# Mutating a nanobody against ribosomal protein bL12

The target is bL12, a protein of the large ribosomal subunit, from Flavobacteriales. The site combines strand residues with neighbouring helices and loops, offering both charged and hydrophobic side chains.

Target sequence: MIEKLAEQLVNLTVKQVNELAIFLKKEYGIKPETTSVKMENTSSQKEKTYEKEEKNFFNIILKSSGNSKLSVVKLVKEITGKGLKESKDLVDNIPSLLKESVNKKEAEDFKNRFEEIGAEVELK

Starting nanobody: QVQLVETGGGSVQAGDSLTLSCAASERIDSFMTLGWYRQVPGKEREPVAALDPGTDTTNYADSVEGRFTISRDNAKNTMYLRMSSLKPEDTAVYYCAASYLDSRGRLYRYWGQGTQVTVSS

This is the structural model for those sequences.
């Protein structure tokens, strides 16, 4: 029921609402032009700027481990610097964010490395 | 709750250097991503620099590459943005940020209060 959803959104903390807006924009392409139920953000968007968006910051999302879960866990551990248990949890809870804000060259290198072992990765 | 506090902002001349500091209430090496953003009034907050504390890799916006350096000191729980060869275009409020990923894969981002940097021609 839409009214109950609106009530829940109003009760979120400012930090949570900001993170939700960023998540929706990044994951679903939803622009925050009309999400101002109680948030009167005037963060007007310059979406009409004709120049291409400069993509210097990419997130790396694991979509599938493919056939070689153990190899994928090892690679996740290598690139995230996390422990073995944490790395396995990331692989078990796909889709999962592996790295945030990496440059284009690094993101493509990681994507290629995952695809070589059968995993599927998305760059956003 | 994570608290981030920026210091080091101020007014300088074009060509000068300035170093921003961001003290964290939690161990800085436990975050997924450390970063600096900036915002000019009337515009969106934009990313400037990012650092992965687990691998020590860094990333920069093209407009600041070669001029700005993000770094950290784990013993002091502090991250830094060293800004050199400052230009009037770098005038903005600068925010530090830290991202945390919980065991369920939920991303949390924490912001400092911002510190003003003003660069005069």
């Amino acid at each position: 029921m839409i009214e109950k959803l609106a009530e829940q959104l109003v009760n979120l903390t400012v930090k949570q609402v900001n993170e939700l807006a960023i998540f929706l924009k990044k994951e679903y392409g939803i622009k925050p032009e009309t999400t101002s139920v109680k948030m009167e953000n005037t963060s007007s968007q310059k979406e009409k700027t004709y120049e291409k968006e400069e993509k210097n910051f990419f997130n790396i999302i694991l979509k599938s481990s493919g056939n070689s879960k153990l190899s994928v866990v090892k690679l996740v551990k290598e690139i995230t610097g996390k422990g073995l248990k944490e790395s396995k949890d990331l692989v078990d809870n796909i889709p999962s964010l592996l790295k945030e804000s990496v440059n284009k060259k690094e993101a493509e290198d990681f994507k290629n490395r995952f695809e070589e072992i059968g995993a599927e990765v998305e760059l956003k | 709750q994570v608290q981030l506090v920026e210091t080091g902002g101020g007014s300088v001349q074009a060509g000068d250097s300035l170093t921003l500091s961001c003290a964290a209430s939690e161990r800085i090496d436990s975050f997924m991503t450390l970063g600096w953003y900036r915002q000019v009034p009337g515009k969106e907050r934009e990313p400037v620099a990012a650092l992965d504390p687990g691998t020590d890799t860094t990333n920069y916006a093209d407009s600041v590459e070669g001029r700005f350096t993000i770094s950290r000191d784990n013993a002091k729980n502090t991250m830094y943005l060293r800004m050199s060869s400052l230009k009037p275009e770098d005038t903005a409020v600068y925010y530090c940020a830290a991202s945390y990923l919980d065991s369920r894969g939920r991303l949390y981002r924490y912001w400092g209060q911002g510190t003003q940097v003003t660069v005069s021609s």

All structures and effects on binding described here are computed, not measured. Numbering runs sequentially along each chain, without an antibody scheme. Each mutant is made from and compared with the template, the best nanobody so far.

Mutant 1 changes leucine 107 to alanine and tyrosine 108 to glycine in CDR3. Leu107 rests against target Leu97, while Tyr108 has no lasting contact. Predicted binding hardly changes, and the template stays. Ala107 only grazes Leu97 and binder Thr33 loses target Glu100, but new contacts, including a backbone hydrogen bond to Leu97, may compensate.

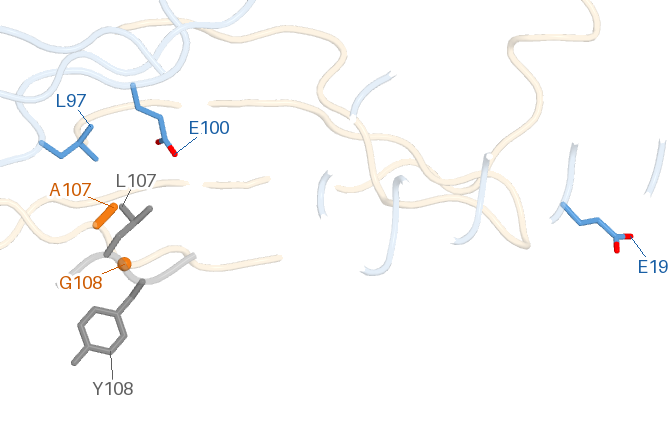
Leucine 107 to alanine and tyrosine 108 to glycine near target Leu97 and Glu100, with old side chains gray, new ones orange and target residues blue. The close-ups each come from a single predicted structure, whose polar contacts are dashed; a bond that most other predictions lack is treated as absent in the text.

Mutant 2 combines methionine 32 to leucine (CDR1), proline 53 to valine and threonine 55 to aspartate (CDR2), and leucine 107 to proline. Met32 touches target Glu100 and Leu107 target Leu97; the others have no regular partner. The set is predicted to weaken binding and is dropped. No reliable binding pose emerges, so the cause is unclear.

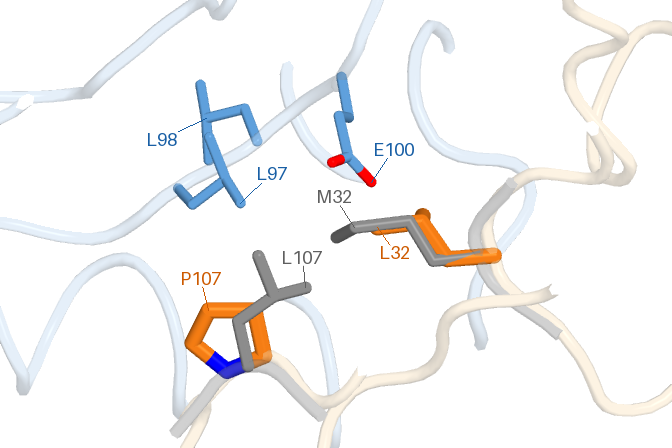
Leucine 107 to proline and methionine 32 to leucine, overlaid on the template's pose near target Leu97, Leu98 and Glu100.

Mutant 3 changes threonine 55, which makes no persistent contact, to tyrosine. Modelled binding is much the same, so the template is unchanged. Tyr55 hydrogen-bonds to the backbone of target Glu78, apparently too little to matter alone.

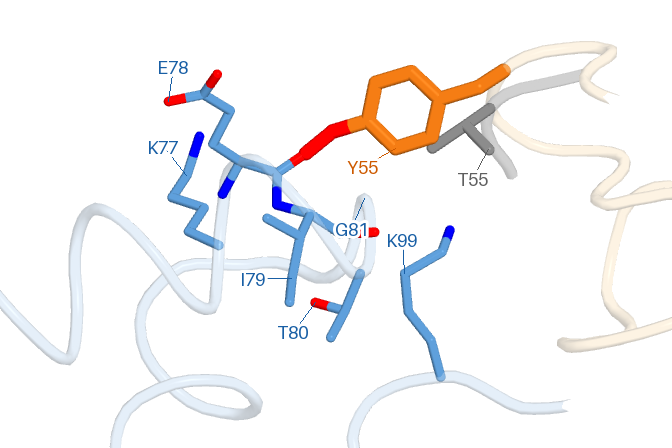
Threonine 55 to tyrosine beside target Glu78, Ile79 and Thr80.

Mutant 4 changes methionine 32 to phenylalanine and tyrosine 100 to threonine (CDR3). Met32 lies against target Glu100, and Tyr100 has no stable contact. The pair is predicted to strengthen binding and becomes the template. Phe32 meets target Lys82 and the stretch from Leu97 to Glu100, while Thr100 remains unengaged. The ring plausibly covers more nonpolar surface, though neither mutation is tested alone.

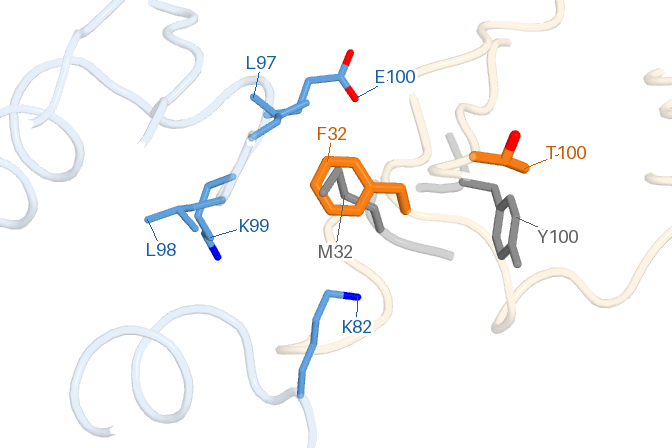
Methionine 32 to phenylalanine and tyrosine 100 to threonine, with target Lys82 and Leu97 through Glu100.

Mutant 5 changes serine 99 to arginine in CDR3, where the serine hydrogen-bonds to target Glu100. This is predicted to strengthen binding and is carried forward. Arg99 forms a salt bridge with Glu100 and lies along target Leu97, so its charged tip and long stem probably both help. Binder Phe32 and Leu101 now reach target Leu90.

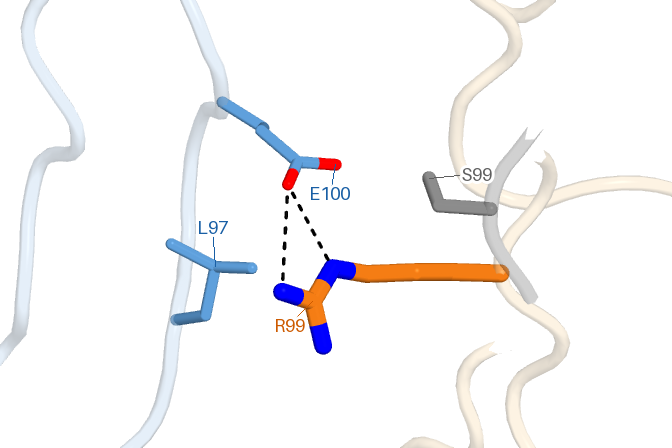
Serine 99 to arginine next to target Leu97 and Glu100.

Mutant 6 brings together glycine 54 to serine, threonine 55 to tyrosine, leucine 101 to tyrosine and aspartate 102 to glutamate. Gly54 and Thr55 skim target Thr80 and Gly81, Leu101 contacts target Glu86 and Leu90, and Asp102 has no fixed partner. Together they are predicted to strengthen binding, giving a new template. Ser54 hydrogen-bonds to target Lys82 and the Thr80 backbone, Tyr55 to the Glu78 backbone, and Tyr101 to Asp89; Glu102 stays free. Hydroxyl groups seem to suit this polar surface, but no single mutation can take the credit.

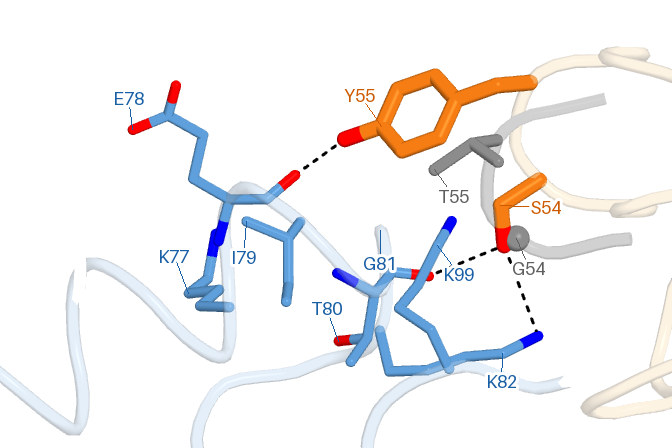
Threonine 55 to tyrosine and glycine 54 to serine, with target Glu78, Thr80, Gly81 and Lys82.

Mutant 7 carries phenylalanine 31 to isoleucine, asparagine 59 to aspartate, arginine 99 to tyrosine and glycine 105 to lysine. Phe31's backbone bonds to target Lys82, Asn59 to the target backbone at Asn56 and Ser101, and Arg99 pairs with Glu100; Gly105 brushes target Asp89, Leu90 and Asn93. Predicted binding weakens sharply, and the template stands. There is no dependable pose, but removing Arg99's charge and Asn59's hydrogen-bond donor could both contribute.

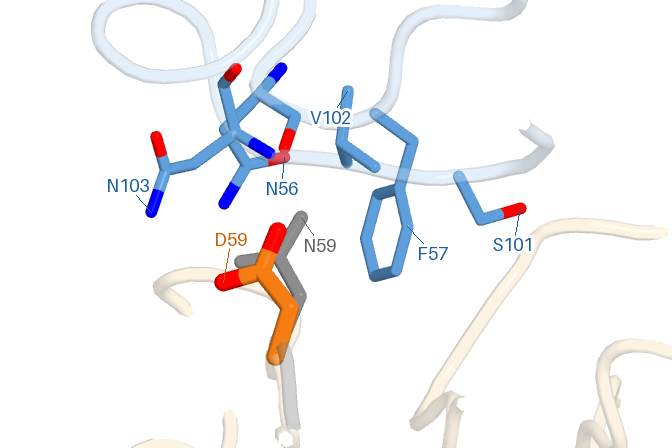
Asparagine 59 to aspartate, overlaid on the template's pose near target Asn56, Phe57 and Ser101.

Mutant 8 changes asparagine 59 to tyrosine and arginine 104 to methionine. Besides its hydrogen bonds, Asn59 touches target Phe57 and Asn103; Arg104's backbone bonds to target Asn93. The pair is predicted to weaken binding greatly and is discarded. With no convincing pose, one can only suspect that tyrosine cannot replace the small amide's hydrogen bonds.

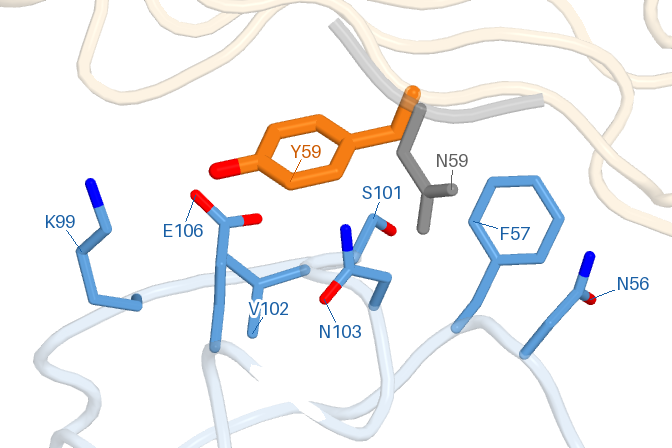
Asparagine 59 to tyrosine, overlaid on the template's pose near target Asn56, Phe57, Ser101 and Asn103.

Mutant 9 changes aspartate 52 to histidine (CDR2) and glycine 105 to tyrosine. Asp52 forms a salt bridge with target Lys99, and Gly105 lies lightly against the target near Leu90. Much weaker binding is predicted, so neither is kept. The pose is uncertain; a lost charge pair or crowding at position 105 might be responsible.

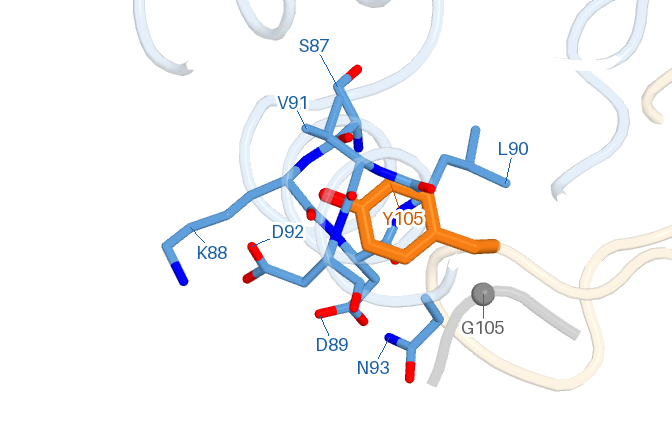
Glycine 105 to tyrosine, overlaid on the template's pose near target Asp89, Leu90 and Asn93.

Mutant 10 combines phenylalanine 31 to valine, phenylalanine 32 to leucine, threonine 33 to asparagine and glycine 105 to serine. Phe31 bonds to target Lys82, Phe32 nestles among target Thr80, Lys82, Leu90 and Leu98, Thr33 hydrogen-bonds to target Glu100, and Gly105 makes only glancing contact. Computed binding falls steeply, and the mutant is set aside. Val31 keeps the backbone bond and Ser105 touches target Asn93, but Leu32 reaches only target Leu97 and Asn33 loses the hydrogen bond. Thinner CDR1 packing is a likely contributor.

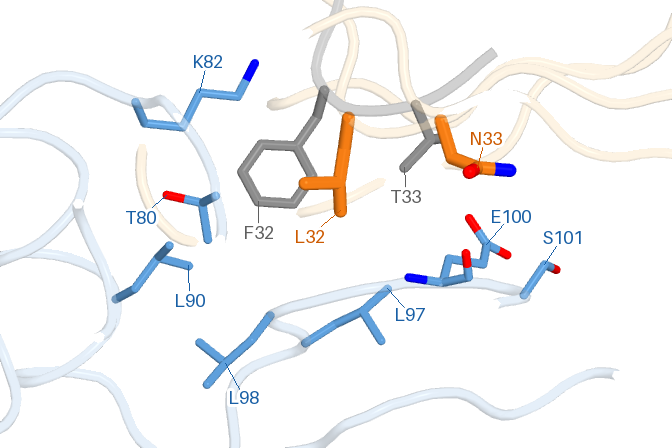
Phenylalanine 32 to leucine and threonine 33 to asparagine, with target Lys82, Leu90, Leu97 and Glu100.

Mutant 11 changes only aspartate 52, the partner of target Lys99, to tyrosine. This is predicted to weaken binding severely, and Asp52 stays. No trustworthy pose forms. Like histidine earlier, tyrosine removes the negative charge and adds bulk, suggesting that a small acid fits here.

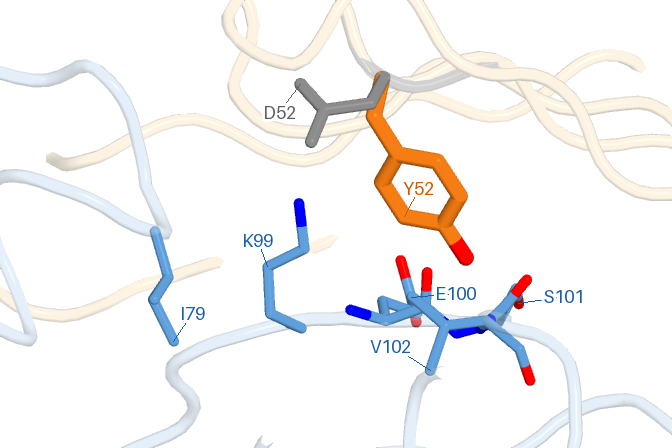
Aspartate 52 to tyrosine, overlaid on the template's pose near target Lys99.

Mutant 12 changes arginine 104, whose backbone bonds to target Asn93, to proline. Predicted binding is essentially level, and the template is retained. Pro104 loses that bond but rests on target Asp89, perhaps an even trade.

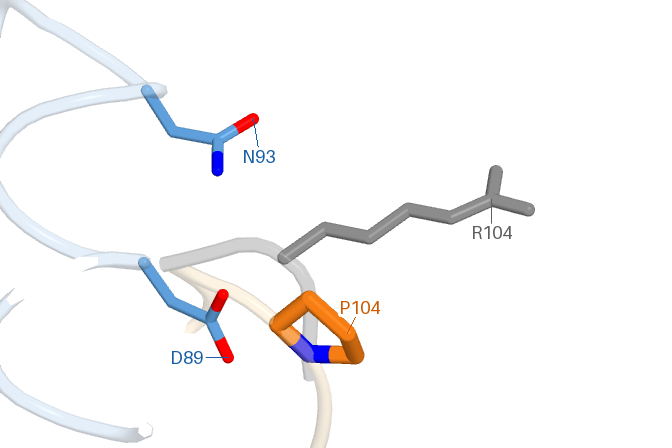
Arginine 104 to proline beside target Asp89 and Asn93.

Mutant 13 carries serine 30 to tyrosine, alanine 50 to threonine, serine 54 to tyrosine and arginine 104 to threonine. Ser30 grazes target Lys82, and Ala50 target Phe57 and Ser101; Ser54 bonds to target Thr80 and Lys82, and Arg104 to Asn93. The combination is predicted to weaken binding substantially and is not adopted. Tyr30 and Thr50 gain hydrogen bonds, but those at binder positions 31, 54 and 104 disappear, possibly outweighing the gains.

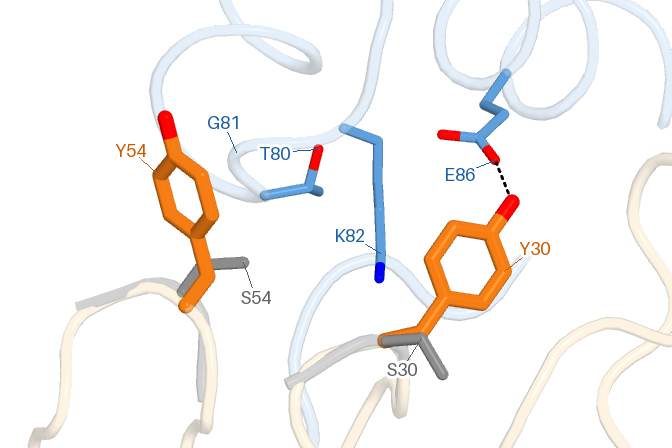
Serine 54 to tyrosine and serine 30 to tyrosine, with target Thr80, Gly81 and Lys82.

Mutant 14 combines phenylalanine 32 to tyrosine, arginine 99 to serine, glutamate 102 to aspartate and leucine 107 to phenylalanine. Phe32's contacts include target Leu90 and Leu98, Arg99 pairs with target Glu100, Glu102 is free, and Leu107 touches target Leu97. Predicted binding is far weaker, leaving the template in place. Phe107 adds contact with Glu100, but Tyr32 loses both leucines and binder Tyr101 its bond to target Asp89. Ser99 trades the salt bridge for a hydrogen bond, probably undoing the gain of mutant 5.

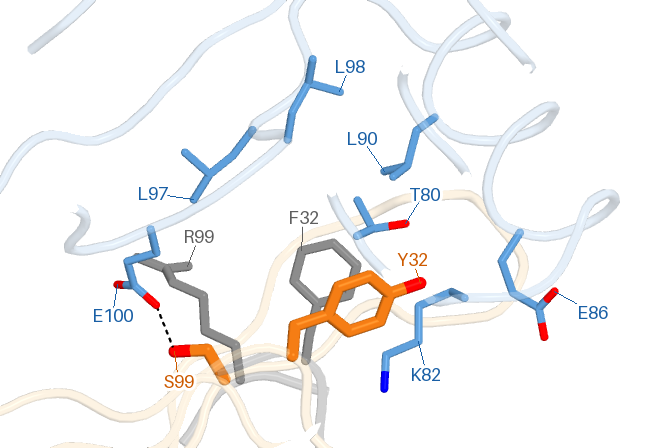
Phenylalanine 32 to tyrosine and arginine 99 to serine, with target Lys82, Leu90, Leu98 and Glu100.

Mutant 15 changes proline 53 to valine and tyrosine 108 to threonine, neither original having a consistent target contact. The pair is predicted to strengthen binding and becomes the template. Val53 just brushes target Lys82, Thr108 gains no partner and binder Thr33 loses its hydrogen bond, so the contacts do not explain the improvement.

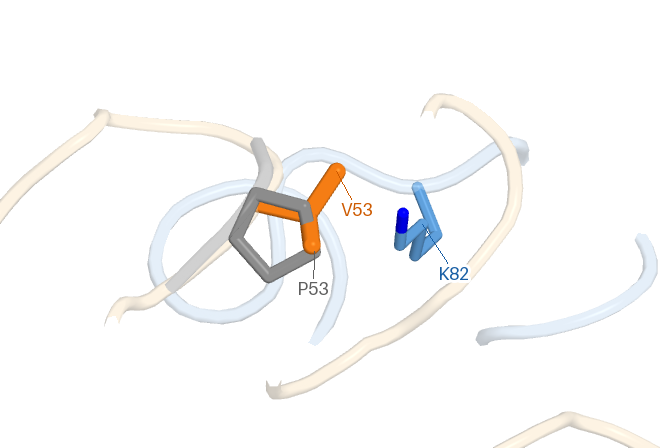
Proline 53 to valine near target Lys82, with the previous binder overlaid on the mutant's pose.

Mutant 15 is the best design overall, with a confidently modelled interface and far stronger predicted binding than the starting nanobody.

Final sequence: QVQLVETGGGSVQAGDSLTLSCAASERIDSFFTLGWYRQVPGKEREPVAALDVSYDTTNYADSVEGRFTISRDNAKNTMYLRMSSLKPEDTAVYYCAARTYESRGRLTRYWGQGTQVTVSS

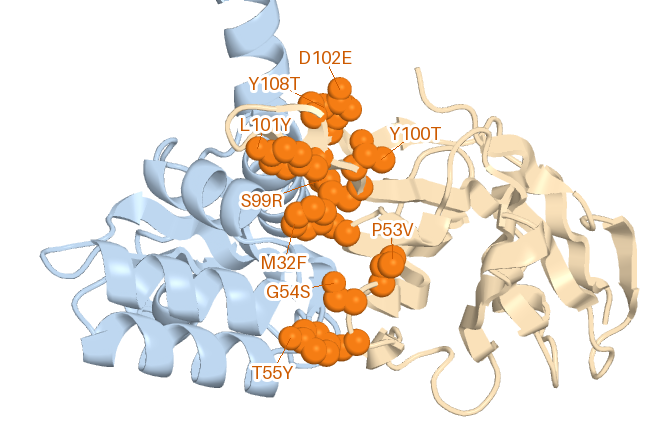
The final complex, with the target pale blue, the binder pale orange and side chains that differ from the start as orange spheres.

For this target, the predictions favor complementary charges along the strand: a small acid at binder position 52 for target Lys99, and arginine at 99 for target Glu100, which binder Arg109 also pairs with. Those two choices have the support of single mutations. Combined mutations point to phenylalanine at 32 against target Thr80 and Lys82, asparagine at 59 for the target backbone near Phe57, and hydroxyl-bearing Ser54, Tyr55 and Tyr101 for the polar surface from target Glu78 to Asp89. The models argue against rings at 52 and a short side chain at 99 and, less firmly, against replacing Phe32, Ser54 or Asn59, or enlarging Gly105.